The binder covered a surface at the C-terminal end of UPF0235 protein WQQ_16460, a bacterial protein. This surface comprises the last helix of the chain, whose charged residues give way to less polar ones at its tip, and a neighboring loop carrying an aspartate.

Target sequence: MSATRLRLRVSPKASSNRLVGWHGEALKLRVTAAPERGKANDAVIGLLAEALDVPRQSITLVHGETAQDKIVEIAALDDGEIKRRITAWL

The starting design, a 90-residue minibinder, faced it with helices 1 and 2: SEEIRRRVERNRRRLLRALRQVKETRQRLLREGRLADYARLEAIKSAIRSAFYEAYQNRNSNPALARGYFREVRRLVRELRRAFREVVGQ

Predicted starting complex, target first:
Amino acid sequence: MSATRLRLRVSPKASSNRLVGWHGEALKLRVTAAPERGKANDAVIGLLAEALDVPRQSITLVHGETAQDKIVEIAALDDGEIKRRITAWL
Amino acid sequence: SEEIRRRVERNRRRLLRALRQVKETRQRLLREGRLADYARLEAIKSAIRSAFYEAYQNRNSNPALARGYFREVRRLVRELRRAFREVVGQ
Repeated sequence: MSATRLRLRVSPKASSNRLVGWHGEALKLRVTAAPERGKANDAVIGLLAEALDVPRQSITLVHGETAQDKIVEIAALDDGEIKRRITAWL
Repeated sequence: SEEIRRRVERNRRRLLRALRQVKETRQRLLREGRLADYARLEAIKSAIRSAFYEAYQNRNSNPALARGYFREVRRLVRELRRAFREVVGQ
């Protein structure tokens, strides 16, 4: 099963969890949680799962657990489908 | 322009509401082995996302084309709702 890597730029301390837009190849997100690793990462995965219409377990954080620049792997969606699904949430 | 932004937002809300409406039914259909009904709903969802993507991508550079794709989004949302009613009425 192939997986697609997606770069994220996560901004903390927002008023809501939301997808912001693309900055180059990176998807910008805002989350309400402080940069505490567990809470911010859970919010990121939840937001992506909803937007991409996939189970949470299809999304794996592979780099940047404690950083604002993160990389996730997304099972079963290619880059084009990811972009199409994300566009509805921008 | 403000008119373009309002049109995008109206159609985004319409699209997202329609996708959310069928979300729980999708899981039920898979559990029950109703693969034809599942495939029918998934195909319409895919078409809606594609039409919205094209409208969004063209919203500034070719507004007439974008308006055409937004009309297609509205038509497909009605189709999804009709298909959903048929599926849940079984």

No design was made or assayed, so all structures and outcomes are computed predictions. Each variant was built on, and compared with, the current lead, initially the starting design.

## Y53H

Binder Y53, in helix 2, lay against target R84 and T87. With histidine there, the modelled interface deteriorated sharply. H53 still touched R84 and hydrogen-bonded to T87, but the smaller, more polar ring probably covered this patch less well.

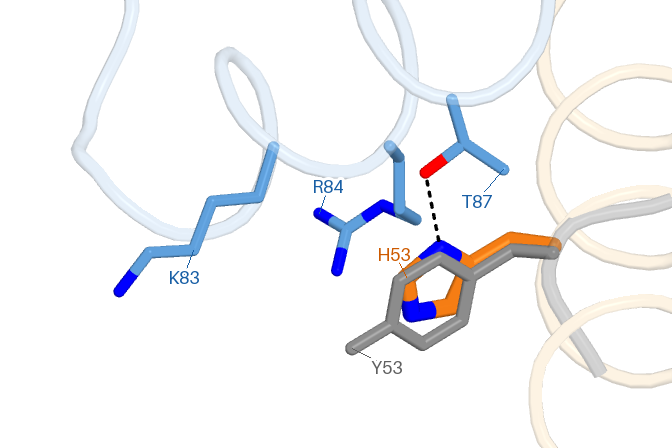
Y53H near target K83, R84 and T87, with the old side chain gray, the new one orange and target residues blue. Dashes in these pictures mark polar contacts in a single prediction; only those that persist from model to model count as bonds in the text.

## Y56D

One turn along helix 2, Y56 rested on target T87. Aspartate made a far poorer predicted binder, with no reliable placement on the target. A negative charge may be unwelcome so near the target's C-terminal carboxylate.

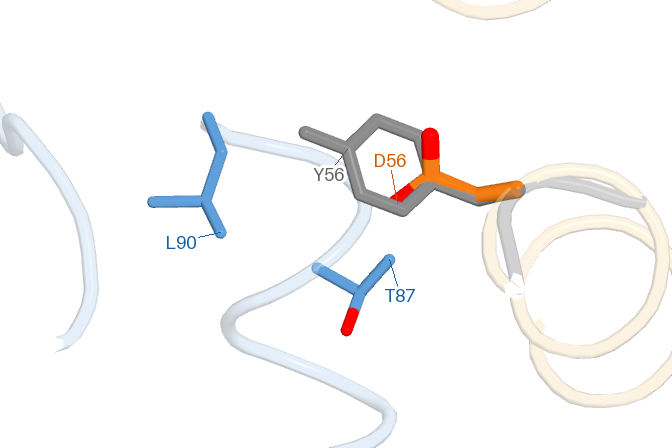
Y56D, overlaid on the earlier design's pose, with target T87 and L90.

## R12F

In helix 1, R12 touched target A88 and hydrogen-bonded to the backbone of L90. Phenylalanine was predicted to be highly damaging, leaving the binding mode uncertain. Its ring cannot donate a hydrogen bond, which may account for the loss.

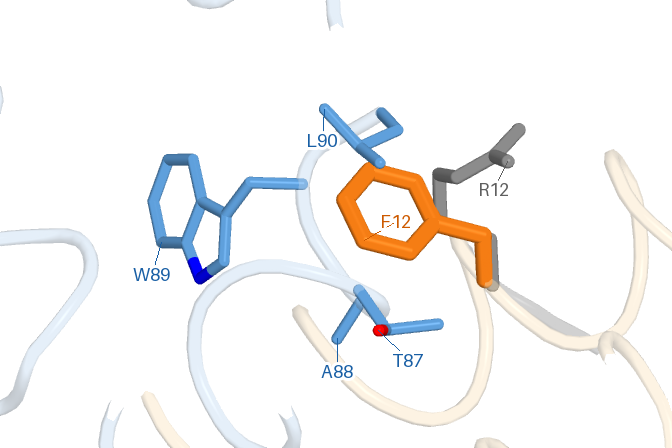
R12F, overlaid on the earlier design's pose, with target T87, A88, W89 and L90.

## R49D

R49, in helix 2, formed a salt bridge with target D53 while lying against the like-charged R85. The aspartate variant ranked far lower and could not be docked with confidence. The short side chain presumably lost the contact with R85 and repelled D53.

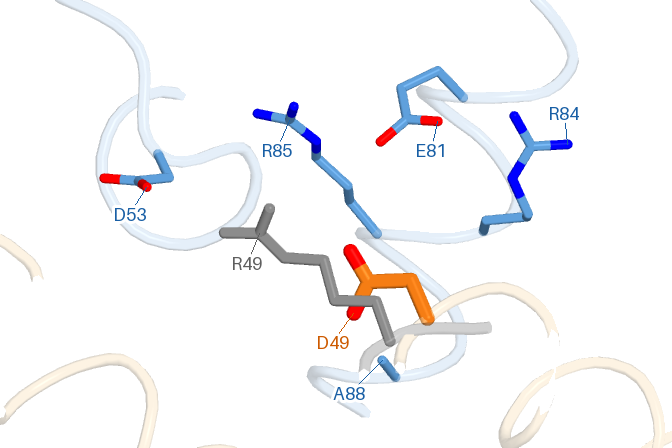
R49D with target D53, E81, R84, R85 and A88.

## R12E

Glutamate reversed the charge of R12, the binder's link to target A88 and the L90 backbone. This was computed to be strongly unfavorable, and no dependable pose emerged. A carboxylate is probably a poor partner for the exposed carbonyl oxygens where a helix ends.

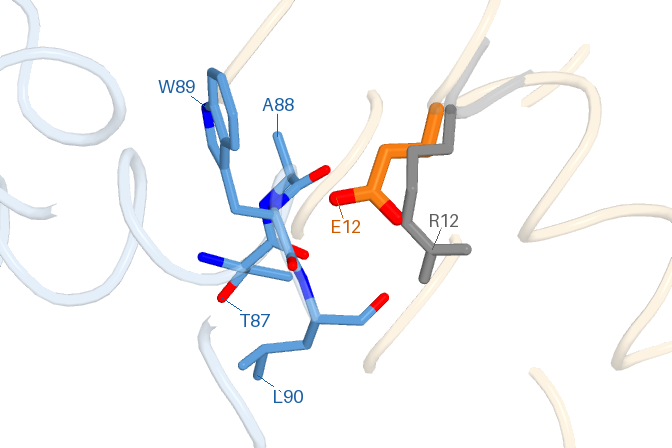
R12E, overlaid on the earlier design's pose, with target T87, A88, W89 and L90.

## Y56F

This replacement removed the hydroxyl from Y56, the binder ring on target T87. It was predicted to be tolerated, with no real gain, and was not adopted. F56 kept the same contact, suggesting that the hydroxyl contributed little.

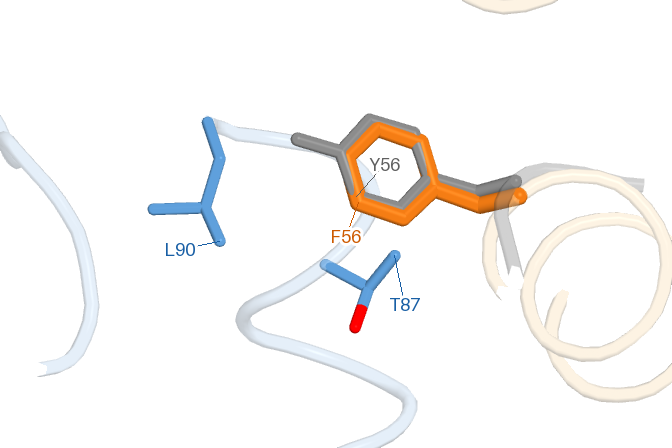
Y56F beside target T87 and L90.

## R49Y

Tyrosine took the place of R49, which paired with target D53 and pressed against R85. The variant was a better predicted binder and became the current lead. Y49 lay across target R85 and A88, while binder K45 now sat near R85. Broader packing and the removal of an arginine from beside R85 apparently outweighed the lost salt bridge.

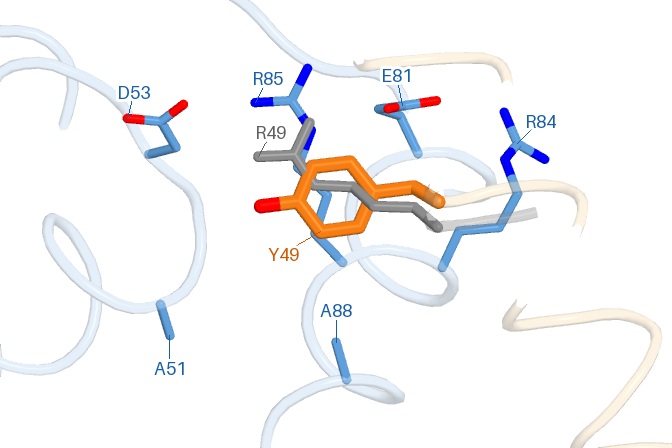
R49Y with target A51, D53, E81, R84, R85 and A88.

## L15E

L15, in helix 1, made a nonpolar contact with target A88. Glutamate ranked far below the current lead and gave no trustworthy model of the complex. The likely cost was burying a charge against a methyl group that cannot compensate it.

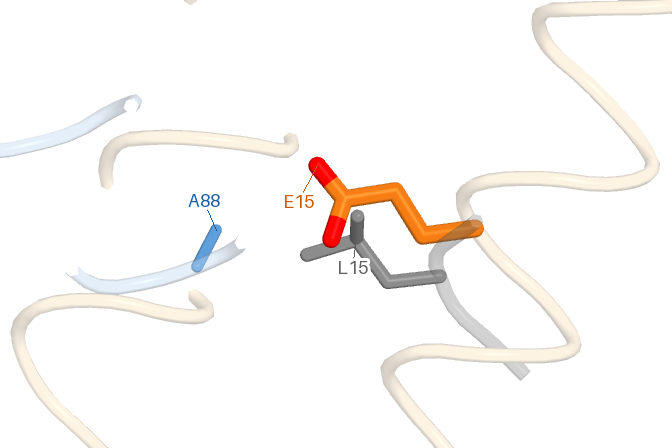
L15E beside target A88.

## F52Q

From helix 2, F52 covered target T87 and A88. The modelled interface deteriorated greatly with glutamine, and the binder shifted. Q52 touched A88 and hydrogen-bonded to its backbone, but binder R12 and Y49 lost their packing on that residue. New contacts, including a salt bridge from binder R20 to target E50, seemingly could not replace the cluster around A88.

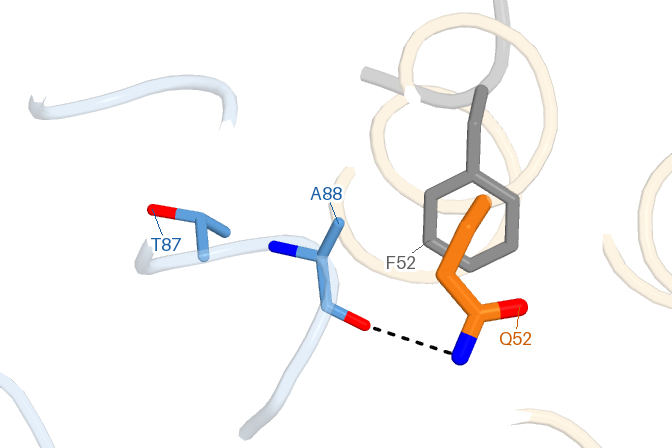
F52Q beside target T87 and A88.

## L16F

L16, in helix 1, leaned on target W89. Phenylalanine was predicted to be advantageous, and the current lead now carried R49Y+L16F. F16 reached both W89 and A88, although binder F52 lost its contact with T87. The larger ring probably filled this hydrophobic corner more completely.

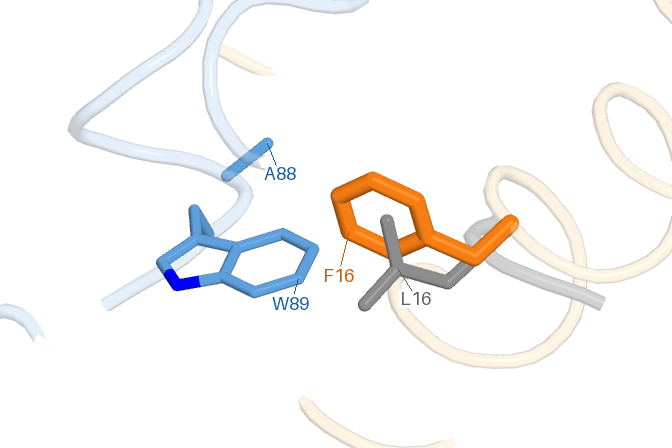
L16F beside target A88 and W89.

## S50E

S50, in helix 2, only grazed target R84. The glutamate variant was a poorer predicted binder. E50 lay against R84 without forming a salt bridge, so it may have shed water without gaining a charge partner.

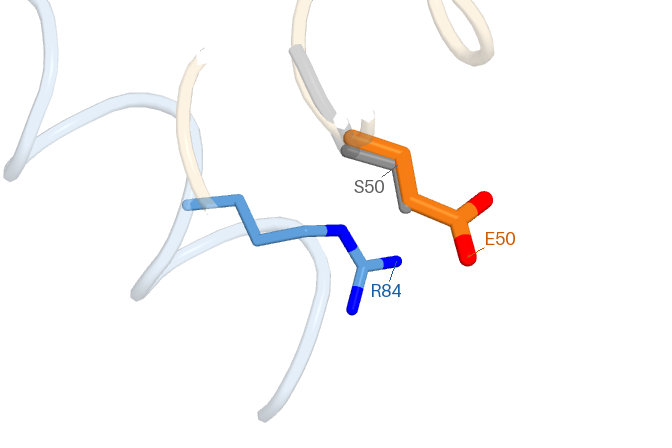
S50E beside target R84.

## Y49H

Histidine was substituted for Y49, the binder ring spanning target R85 and A88. The change was computed to be very unfavorable. H49 retained only R85, suggesting that the smaller ring could not bridge the two.

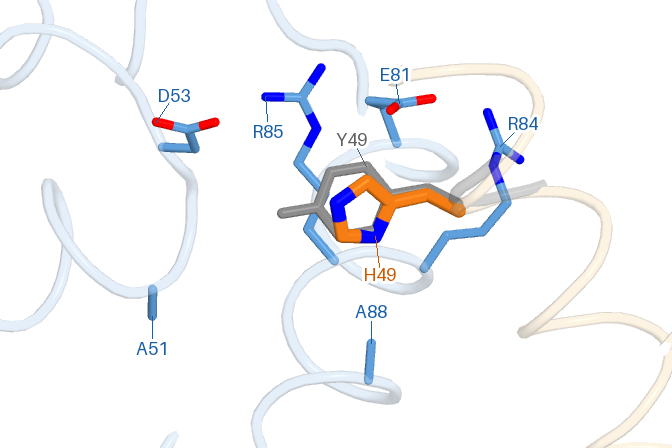
Y49H with target A51, D53, E81, R84, R85 and A88.

## Y49I

Here a branched aliphatic side chain replaced Y49 over target R85 and A88. The variant ranked much lower. I49 touched R84 and R85 but, like histidine, missed A88, so hydrophobicity without tyrosine's reach appeared insufficient.

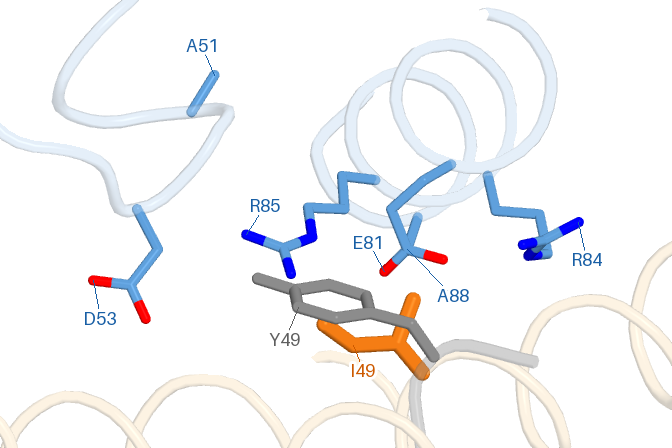
Y49I with target A51, D53, E81, R84, R85 and A88.

## F52D

In the current lead, F52 packed against target A88 alone. With aspartate, the modelled interface deteriorated. D52 scarcely reached A88, while binder R12 gained a hydrogen bond to the T87 backbone. Both polar replacements probably sacrificed nonpolar cover, though the contacts do not explain why glutamine cost more in the earlier lead.

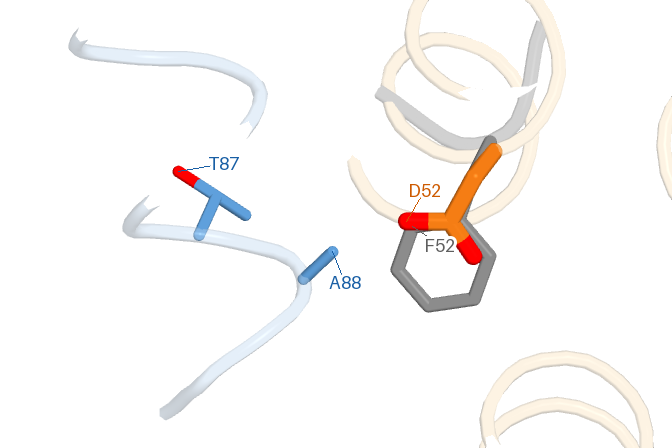
F52D beside target T87 and A88.

## Y56N

Asparagine replaced the ring of Y56 on target T87. The variant ranked about level with the current lead, which was retained. N56 hardly touched T87, and binder Y53 gained a hydrogen bond to target K83. The ring thus seemed dispensable, pointing to charge as the problem in Y56D, although that variant came from an earlier lead.

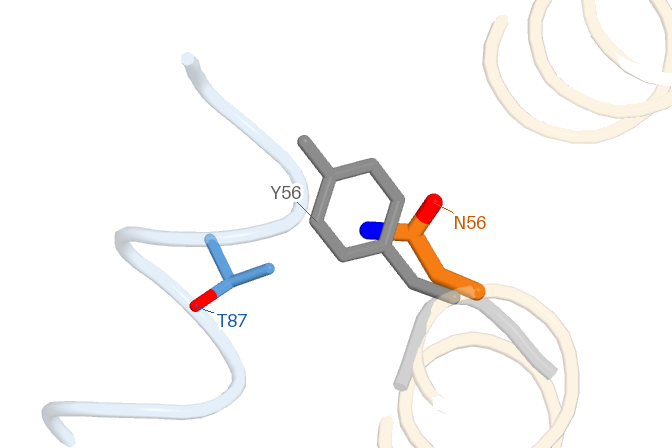
Y56N beside target T87.

## S46R

S46, in helix 2, hydrogen-bonded to target E81 and R85. Arginine was computed to be roughly neutral and was not carried forward. R46 instead bonded to the backbone of target A76 and brought its positive charge near R85, so gains and losses may have cancelled.

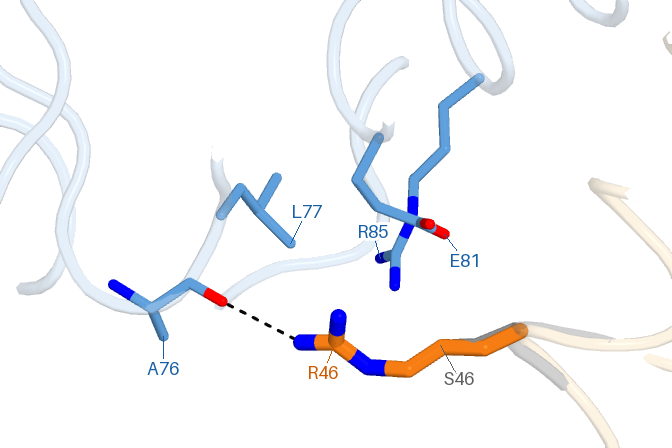
S46R with target A76, L77, E81 and R85.

## K45E

K45, in helix 2 near target R85, held target D53 through a salt bridge and a backbone hydrogen bond. Charge reversal was predicted to be severely damaging. E45 sat close to D53 and the binder moved, consistent with an attraction having become a repulsion.

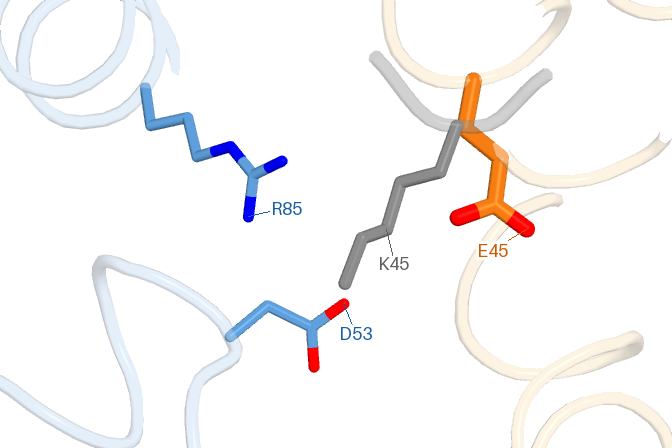
K45E beside target D53 and R85.

## R12Y

In the current lead, R12 lay on target A88 and hydrogen-bonded to its backbone. Tyrosine gave a much poorer predicted binder with no well-defined pose. Its hydroxyl can donate a hydrogen bond, so arginine's positive charge or flexible reach probably mattered as well.

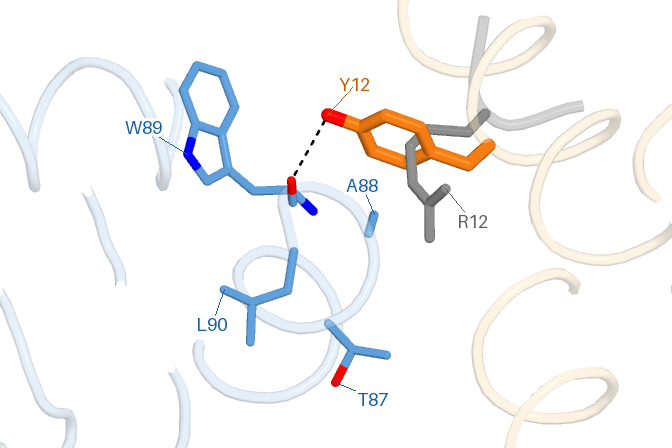
R12Y with target T87, A88, W89 and L90.

## K45L

Leucine removed the charge of K45, the binder lysine paired with target D53. The variant ranked far lower. L45 made no persistent target contact, the binder shifted, and its Y53 lost contact with target K83. Since leucine introduced no repulsion, the lysine's bonds to D53 appeared important in themselves.

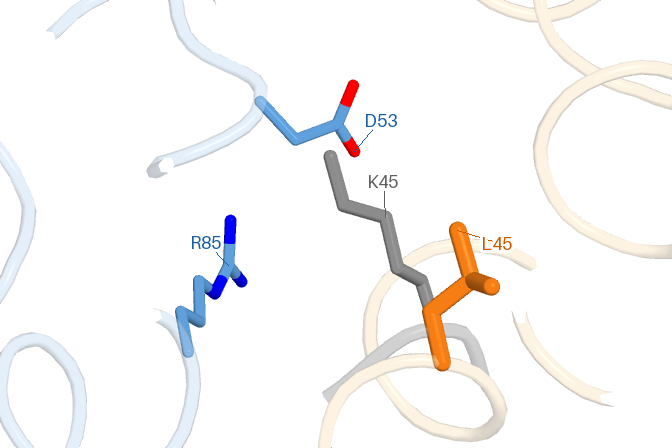
K45L beside target D53 and R85.

## The final design and the preferences of the target

The best design carried R49Y+L16F and was a far better predicted binder than the starting design, with a confidently modelled interface.

Final sequence: SEEIRRRVERNRRRLFRALRQVKETRQRLLREGRLADYARLEAIKSAIYSAFYEAYQNRNSNPALARGYFREVRRLVRELRRAFREVVGQ

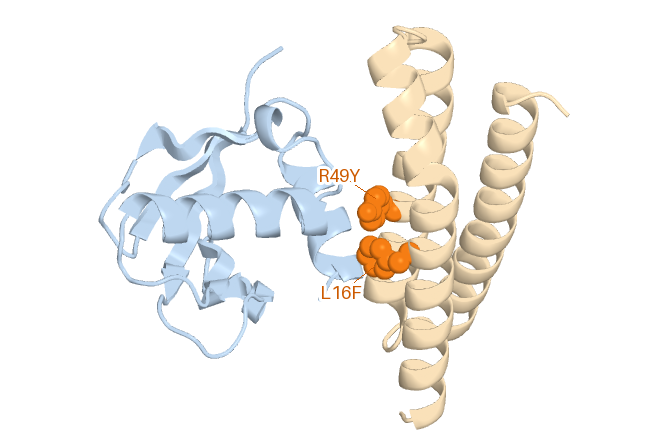
The final complex, with the target pale blue, the binder pale orange and side chains that differ from the start as orange spheres.

The predictions favored a largely aromatic enclosure around target A88 and its neighbors. On the binder, this meant phenylalanine at 16 against A88 and W89, tyrosine at 49 across R85 and A88, phenylalanine at 52 on A88, and tyrosine at 53 along K83, R84 and T87. Leucine at 15 was preferred to glutamate.

Two positive binder residues appeared to anchor this packing: R12 at the backbone of the target's helix end, and K45 at target D53. Binder R26 also paired with D53 but was never varied. Positions 46 and 56 were more permissive, accepting serine or arginine at 46, and tyrosine, phenylalanine or asparagine at 56.

The predictions argued against shrinking the rings at 49, 52 and 53, putting rings at 12, or removing the charge at 45. They also disfavored every acidic replacement tried, at binder positions 12, 15, 45, 49, 50, 52 and 56, despite the arginines on the target's helix.